Editing a nanobody against a histidine kinase

The target was a histidine kinase from Alphaproteobacteria, possibly a single domain of it: MAQILKPDDLKKISEDAIMEQLKEDLAKKRQSDQANEDMKKAFQSRDVAPQAAERINAAVRAAASRGVREVLVLRFPASFTNDGGRSINNAEPDWPNSLEGFGKRAFQYFEKELRPLGFKVRAEIVSFPDGVPGDVGMYLAW

The starting nanobody, numbered sequentially like the target, was: DVQLQESGGGLVQAGGSLRLSCAASGSIRDYWKVGWWRQAPGKEREFVARIRSSGDTLLADSVKGRFTISIDSAENTLALQMNRLKPEDTAVYYCFARDDDLYWGQGTQVTVSS

The predicted pose of the binder on its target:
């Protein structure tokens, strides 16, 4: 004859289920944190591609054919800068000093190779999740 | 010499609306972007909205769905329509314009009472 579970047994079952869900939630958070750290490491080591000039020419031509005088060339998390996107967001004149990793190397490439041709590099925050800078957008303008 | 002048600020009850305007001495459409920032007492400046020469707009998440930014080319003015205002929107609102340089207006006070 099967015995009816007592209230204390039901409470234990519920507590075990809650603990199992919490373990799963913590594991998901650790995986997400690791993925974010891996993306930052890749960004820190990434170099300007040898085909950068061809890609830039294609992007500039496409934008110009639509009558636009600017094109987005790089988008990355503001957390990849040394100030969380603050100087870019505030339009401070020294905002390039906040750049790190590929953002810095891309900026240096543009300043060396494209600025003498008459291009300008501009940057802004392009998203504000919870009121905090999300992503940086870097643009070429002519 | 670039000059920006804000107008349209004032006192309004929560849930109300205000329309801010910014007049520019030069052609407002010639700038890379124009927009609005705000600063509440004792707090850092906060991005509100901007519109680029391409027509692309960006609004802060805290004002999306409530605020609209636009350019009136005939009047050479930038506008910010602020609807469903909250006490948290209380701040000095600054117009800005940017090309290679950054230009600011003097600010207009917006106060939202509960």
């Amino acid at each position: 004859m099967a015995q009816i579970l007592k209230p204390d047994d039901l409470k234990k079952i519920s507590e075990d289920a809650i603990m199992e869900q919490l373990k799963e939630d913590l594991a998901k958070k650790r995986q997400s944190d690791q993925a974010n750290e891996d993306m930052k490491k890749a960004f820190q080591s990434r170099d300007v591609a040898p085909q950068a000039a061809e890609r830039i020419n294609a992007a500039v031509r496409a934008a110009a054919s639509r009558g636009v005088r600017e094109v987005l060339v790089l988008r990355f998390p503001a957390s990849f800068t040394n100030d969380g996107g603050r100087s870019i967001n505030n339009a401070e004149p020294d905002w390039p000093n906040s750049l790190e990793g590929f953002g810095k190397r891309a900026f240096q490439y543009f300043e060396k190779e494209l600025r003498p041709l008459g291009f300008k590099v501009r940057a802004e925050i392009v998203s504000f999740p919870d009121g905090v800078p999300g992503d940086v957008g870097m643009y070429l303008a002519w | 010499d670039v000059q920006l002048q804000e107008s349209g600020g004032g006192l309004v009850q929560a849930g109300g609306s205000l329309r801010l305007s910014c007049a520019a001495s030069g052609s407002i459409r010639d700038y890379w972007k124009v927009g609005w920032w705000r600063q509440a007492p004792g707090k850092e400046r906060e991005f509100v909205a901007r519109i680029r020469s391409s027509g692309d707009t960006l609004l802060a998440d805290s004002v999306k769905g409530r605020f609209t930014i636009s350019i009136d080319s005939a009047e050479n003015t930038l506008a910010l329509q602020m609807n469903r205002l909250k006490p948290e929107d209380t701040a000095v609102y600054y117009c800005f314009a940017r090309d290679d340089d950054l230009y600011w207006g003097q600010g207009t006070q917006v106060t939202v009472s509960s």

All structures and outcomes here were computed, and none was measured.

The first round changed D to S at position 100, in the binder's CDR3, and was predicted to impair binding. D100 had formed a salt bridge with target K120, which neutral serine could not replace. The variant could not be placed reliably on the target, and the starting sequence remained the working design.

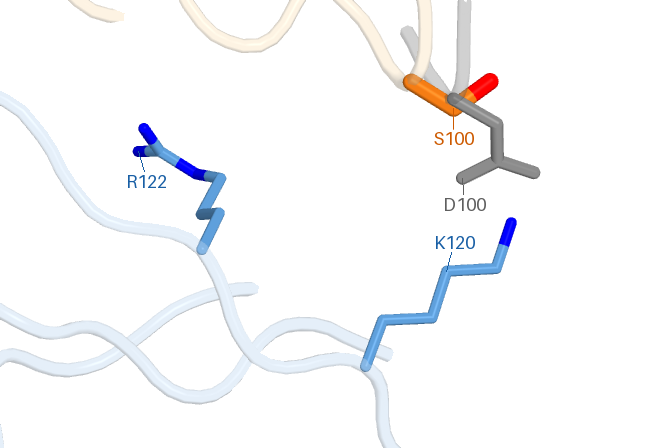
D to S at position 100 near target K120 and R122, with the old side chain gray, the new one orange and target residues blue. Dashes in these pictures mark polar contacts in a single prediction; a bond that most other predictions lack is treated as absent in the text.

Round two combined R to G at position 50, R to I at 52, S to Y at 54 and R to I at 98, and was disfavored by the calculation. In CDR2, R50 had paired with target E124, and R52 with both E70 and E124, while R98 had rested against target A91. Removing positive charge opposite two glutamates was a plausible cause, but the binding mode was uncertain and no edit was isolated.

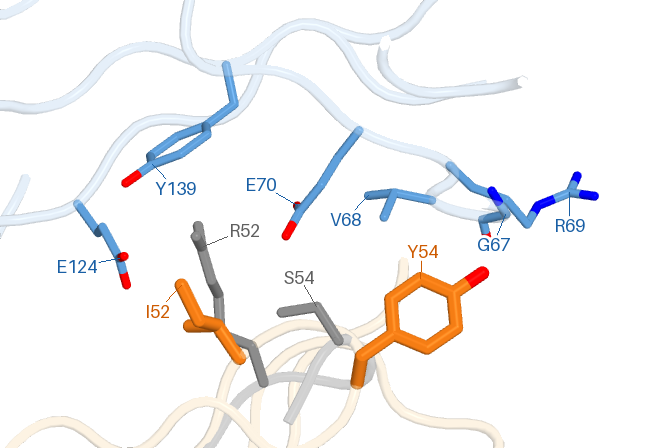
R to I at 52 and S to Y at 54, laid onto the earlier pose near target E70, E124 and Y139.

Round three made K to N at position 33, R to N at 52, S to N at 54 and L to F at 102. The variant was predicted to bind far worse and had no dependable pose. Short, neutral asparagines could not reproduce the salt bridges from K33 and R52 to the target's glutamates, though any of the four edits might have contributed.

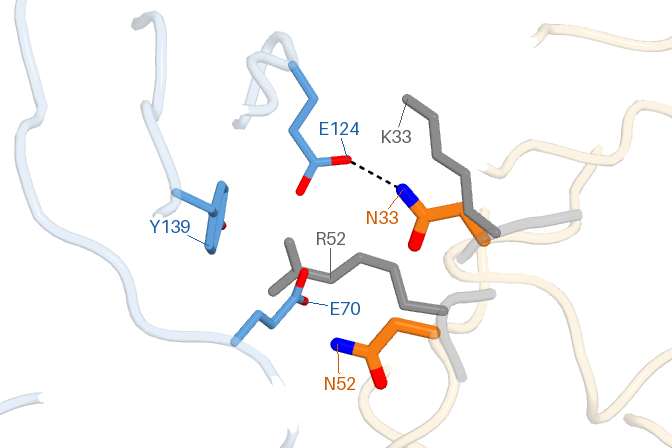
R to N at 52 and K to N at 33, near target E70, E124 and Y139.

In round four, L to V at position 58 was predicted to destabilize the complex. This CDR2 leucine had lain against target V126 and F128. The new pose was unresolved, but valine, one carbon shorter, probably reached that hydrophobic patch less well.

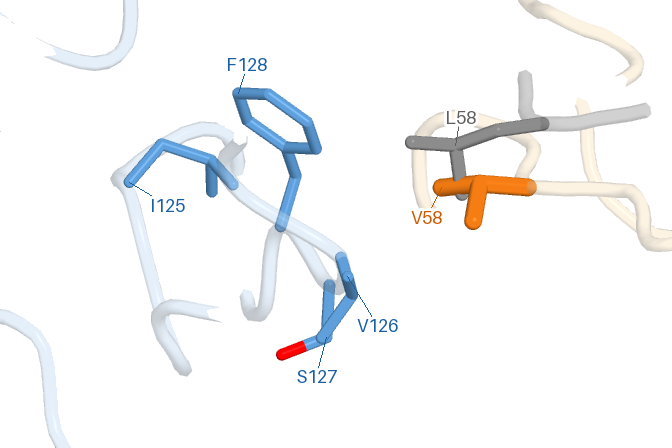
L to V at 58, near target V126 and F128.

Round five brought W to V at position 32, R to A at 50, R to F at 52 and D to R at 99, together predicted to impair binding. W32, in CDR1, had hydrogen-bonded to target E70 and leaned on R122 and E124. Its ring disappeared along with both CDR2 arginines, so blame could not be divided, and no clear pose emerged.

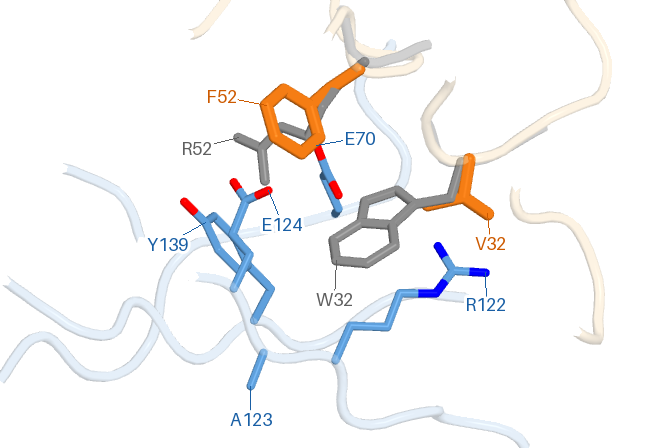
R to F at 52 and W to V at 32, laid onto the earlier pose near target E70, R122, E124 and Y139.

Round six tried W to R at position 32 alone, and the calculation strongly disfavored it. Although target glutamates were nearby, the variant found no convincing placement. Arginine may have been a poor substitute because it put a positive charge where a ring had covered target R122.

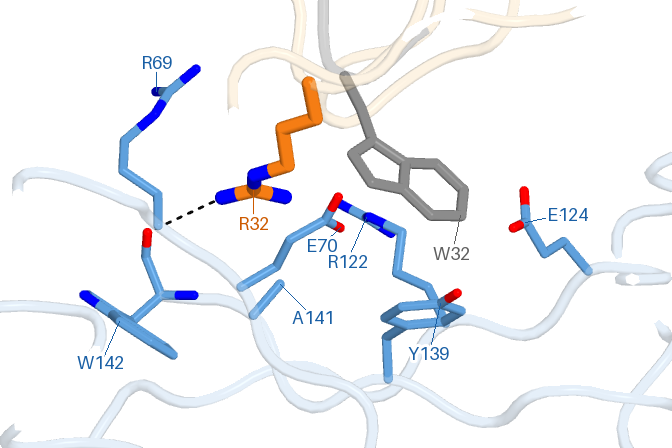
W to R at 32, near target E70, R122 and E124.

In round seven, D to G at position 99 left predicted binding about the same. The aspartate had only grazed target R122, and glycine made no lasting contact, while binder W32 gained one with target Y139. D99 seemed to contribute little, and the edit was not kept.

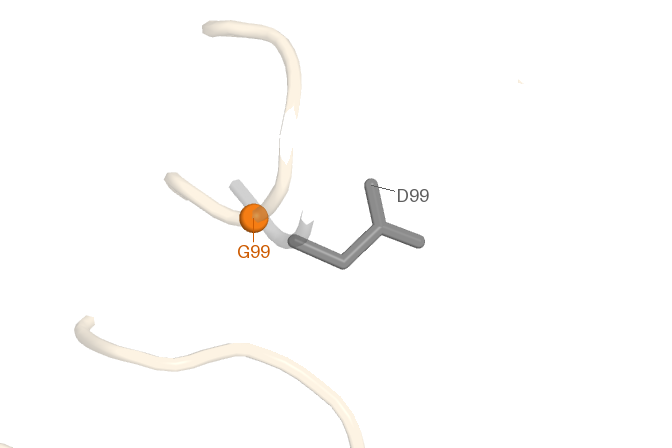
D to G at 99, with no target residue close enough to draw.

Round eight changed K to L at position 33, which was predicted to improve binding. A salt bridge to target E124 gave way to nonpolar contact with the same residue. Binder W32 also gained target A123 and Y139, and framework W37 reached target F128. With R50 and R52 already pairing with E124, a third positive charge was perhaps unnecessary. This variant became the working design.

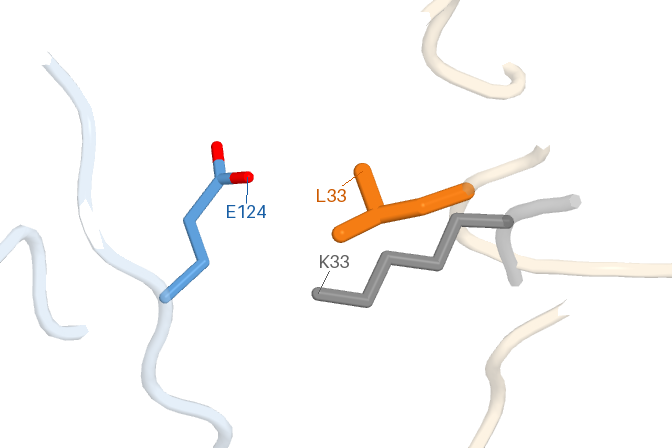
K to L at 33, beside target E124.

Round nine combined L to I at position 33, R to K at 50, L to R at 102 and R to L at 52, and was predicted to destabilize the complex greatly. Lysine preserved the charge at 50, but leucine at 52 could supply neither the two salt bridges nor the hydrogen bond to target Y139. That explanation remained tentative, given four edits and no trustworthy pose.

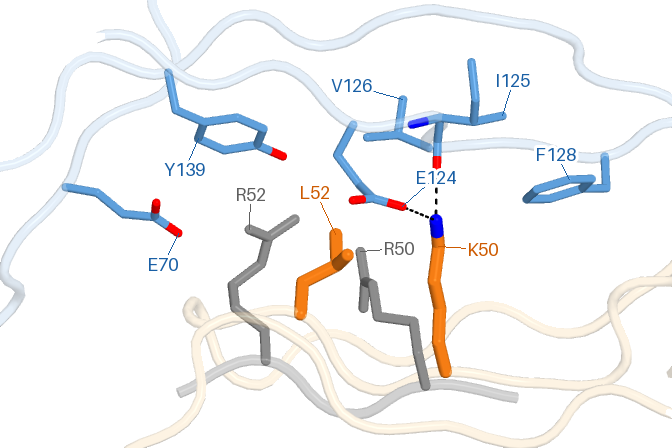
R to L at 52 and R to K at 50, near target E70, E124 and Y139.

With L to Y at position 102, round ten was predicted to bind worse. The CDR3 leucine had contacted target N90 and A91, whereas tyrosine lay along A91, E92 and P93 and hydrogen-bonded to W95. Contacts shifted elsewhere too: binder F96 and W104 met target A91, and W37 traded packing against target N89 for a backbone hydrogen bond. Meanwhile, binder W32 lost target A123 and L33 lost E124. In this setting, the gains apparently did not repay the losses.

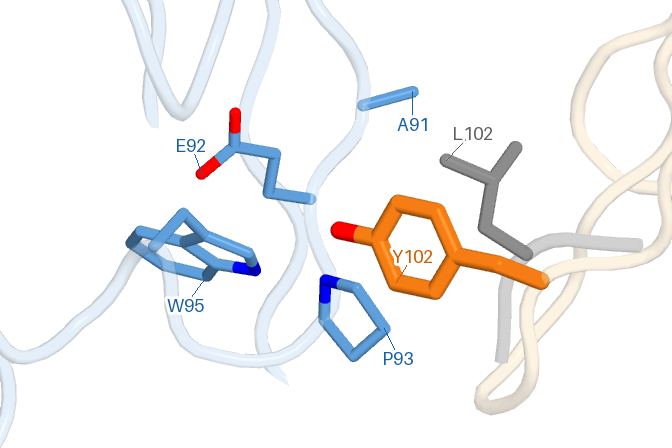
L to Y at 102 near target A91, E92, P93 and W95, with the old binder laid onto the new pose.

Round eleven, W to F at position 32, was disfavored by the calculation. Phenylalanine still touched target E70 and R122, but lacked the ring nitrogen that could donate a hydrogen bond to E70, and it lost A123, E124 and Y139. Binder R52 also lost its hydrogen bond to Y139. The smaller ring seemed to fill this site less completely.

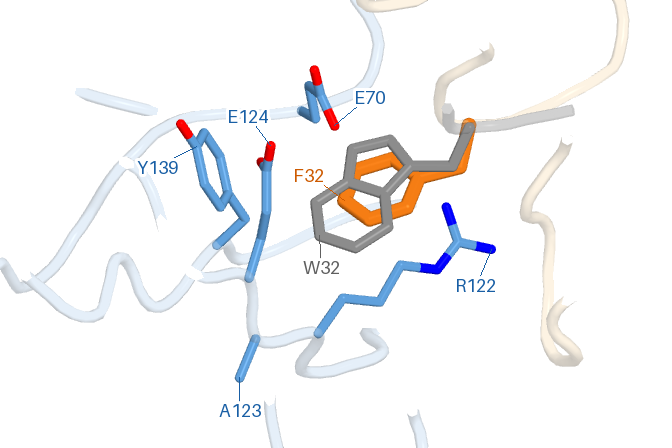
W to F at 32, near target E70, R122, A123, E124 and Y139.

In round twelve, D to G at position 101 was predicted to stabilize the complex. The aspartate had no persistent target contact and glycine merely brushed target A91, so the contacts did not explain the gain. Extra CDR3 flexibility or the removal of a charge may have helped. The edit joined L33 in the working design.

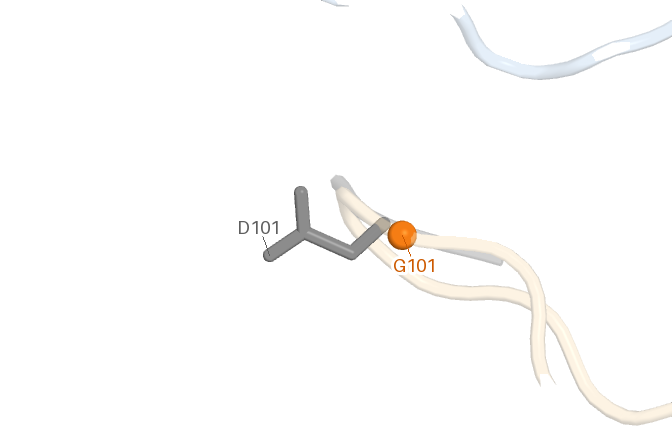
D to G at 101, with no target residue close enough to draw.

Round thirteen repeated W to F at position 32 on this background and was predicted to impair binding. Of the tryptophan's target partners, phenylalanine retained only R122, and the hydrogen bond from binder R52 to target Y139 again disappeared.

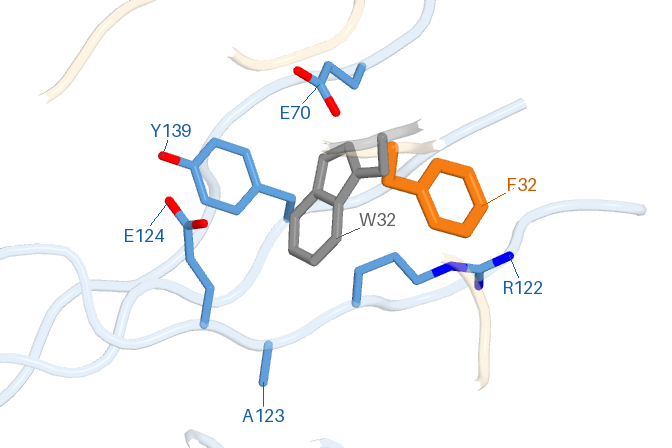
W to F at 32 in the G101 design, near target E70, R122 and Y139.

Round fourteen made S to I at position 53, L to P at 58, D to P at 100 and L to K at 102. It was predicted to bind far worse, with no settled pose. The prolines replaced the leucine against target V126 and F128 and the aspartate paired with K120, and may also have strained their loops. Individual effects could not be separated.

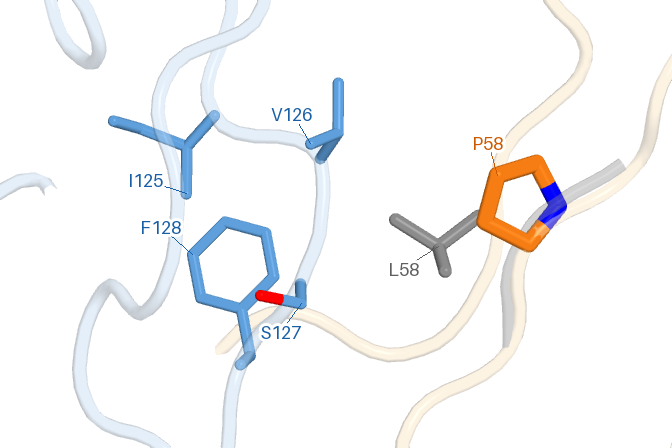
L to P at 58, laid onto the earlier pose near target V126 and F128.

Round fifteen combined W to F at position 32, L to A at 33, T to I at 57 and L to Y at 102, and was favored by the calculation. F32 kept only target R122, A33 scarcely reached target E124, and position 57 remained without stable contact. Y102 now hydrogen-bonded to the target's N89 backbone and lay against N90 and A91. Binder R45 gained a hydrogen bond to target N90, R50 packed against E124 and S54 met V68, although R52 lost its hydrogen bond to Y139. F32 and Y102 had each been disfavored singly, so their effects appeared to depend on context. No single edit could be credited, and all four were kept.

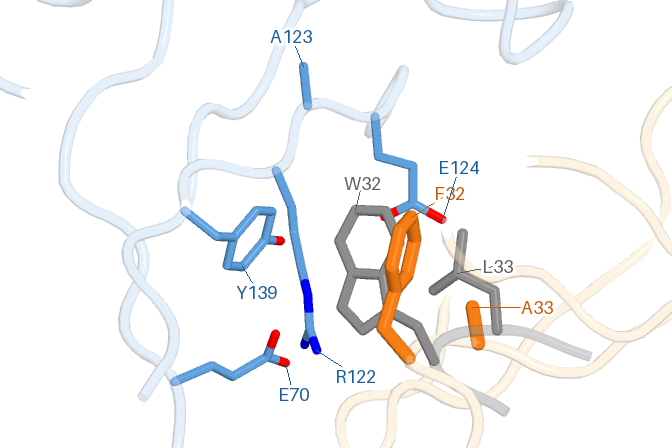
W to F at 32 and L to A at 33, near target E70, R122 and E124.

The best design overall carried F32, A33, I57, G101 and Y102, and was predicted to bind far better than the start, with a confidently modelled interface: DVQLQESGGGLVQAGGSLRLSCAASGSIRDYFAVGWWRQAPGKEREFVARIRSSGDILLADSVKGRFTISIDSAENTLALQMNRLKPEDTAVYYCFARDDGYYWGQGTQVTVSS

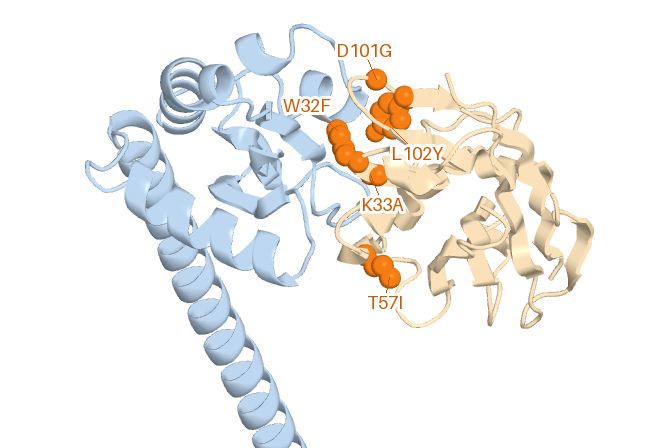
The final complex, with the target pale blue, the binder pale orange and side chains differing from the start as orange spheres.

The predictions favored a binder that met this target's charges with arginines at 50 and 52, facing E124 and E70, and an aspartate at 100, facing K120. The arginines were only ever replaced alongside other edits, so their individual importance was inferred. Binder L58, F47 and W37 supplied hydrophobic cover for target F128, with L58 also reaching V126, while R98, Y102 and R45 hydrogen-bonded along the target's I88 to N90 stretch. Position 32 suited an aromatic ring against target R122, and uncharged residues were preferred at 33 and 101, with leucine or alanine and glycine serving there. The calculations argued against arginine at 32, a shorter side chain at 58, serine at 100 and combinations that removed R52. Phenylalanine at 32 and tyrosine at 102 were favored only together, in the company of A33 and I57.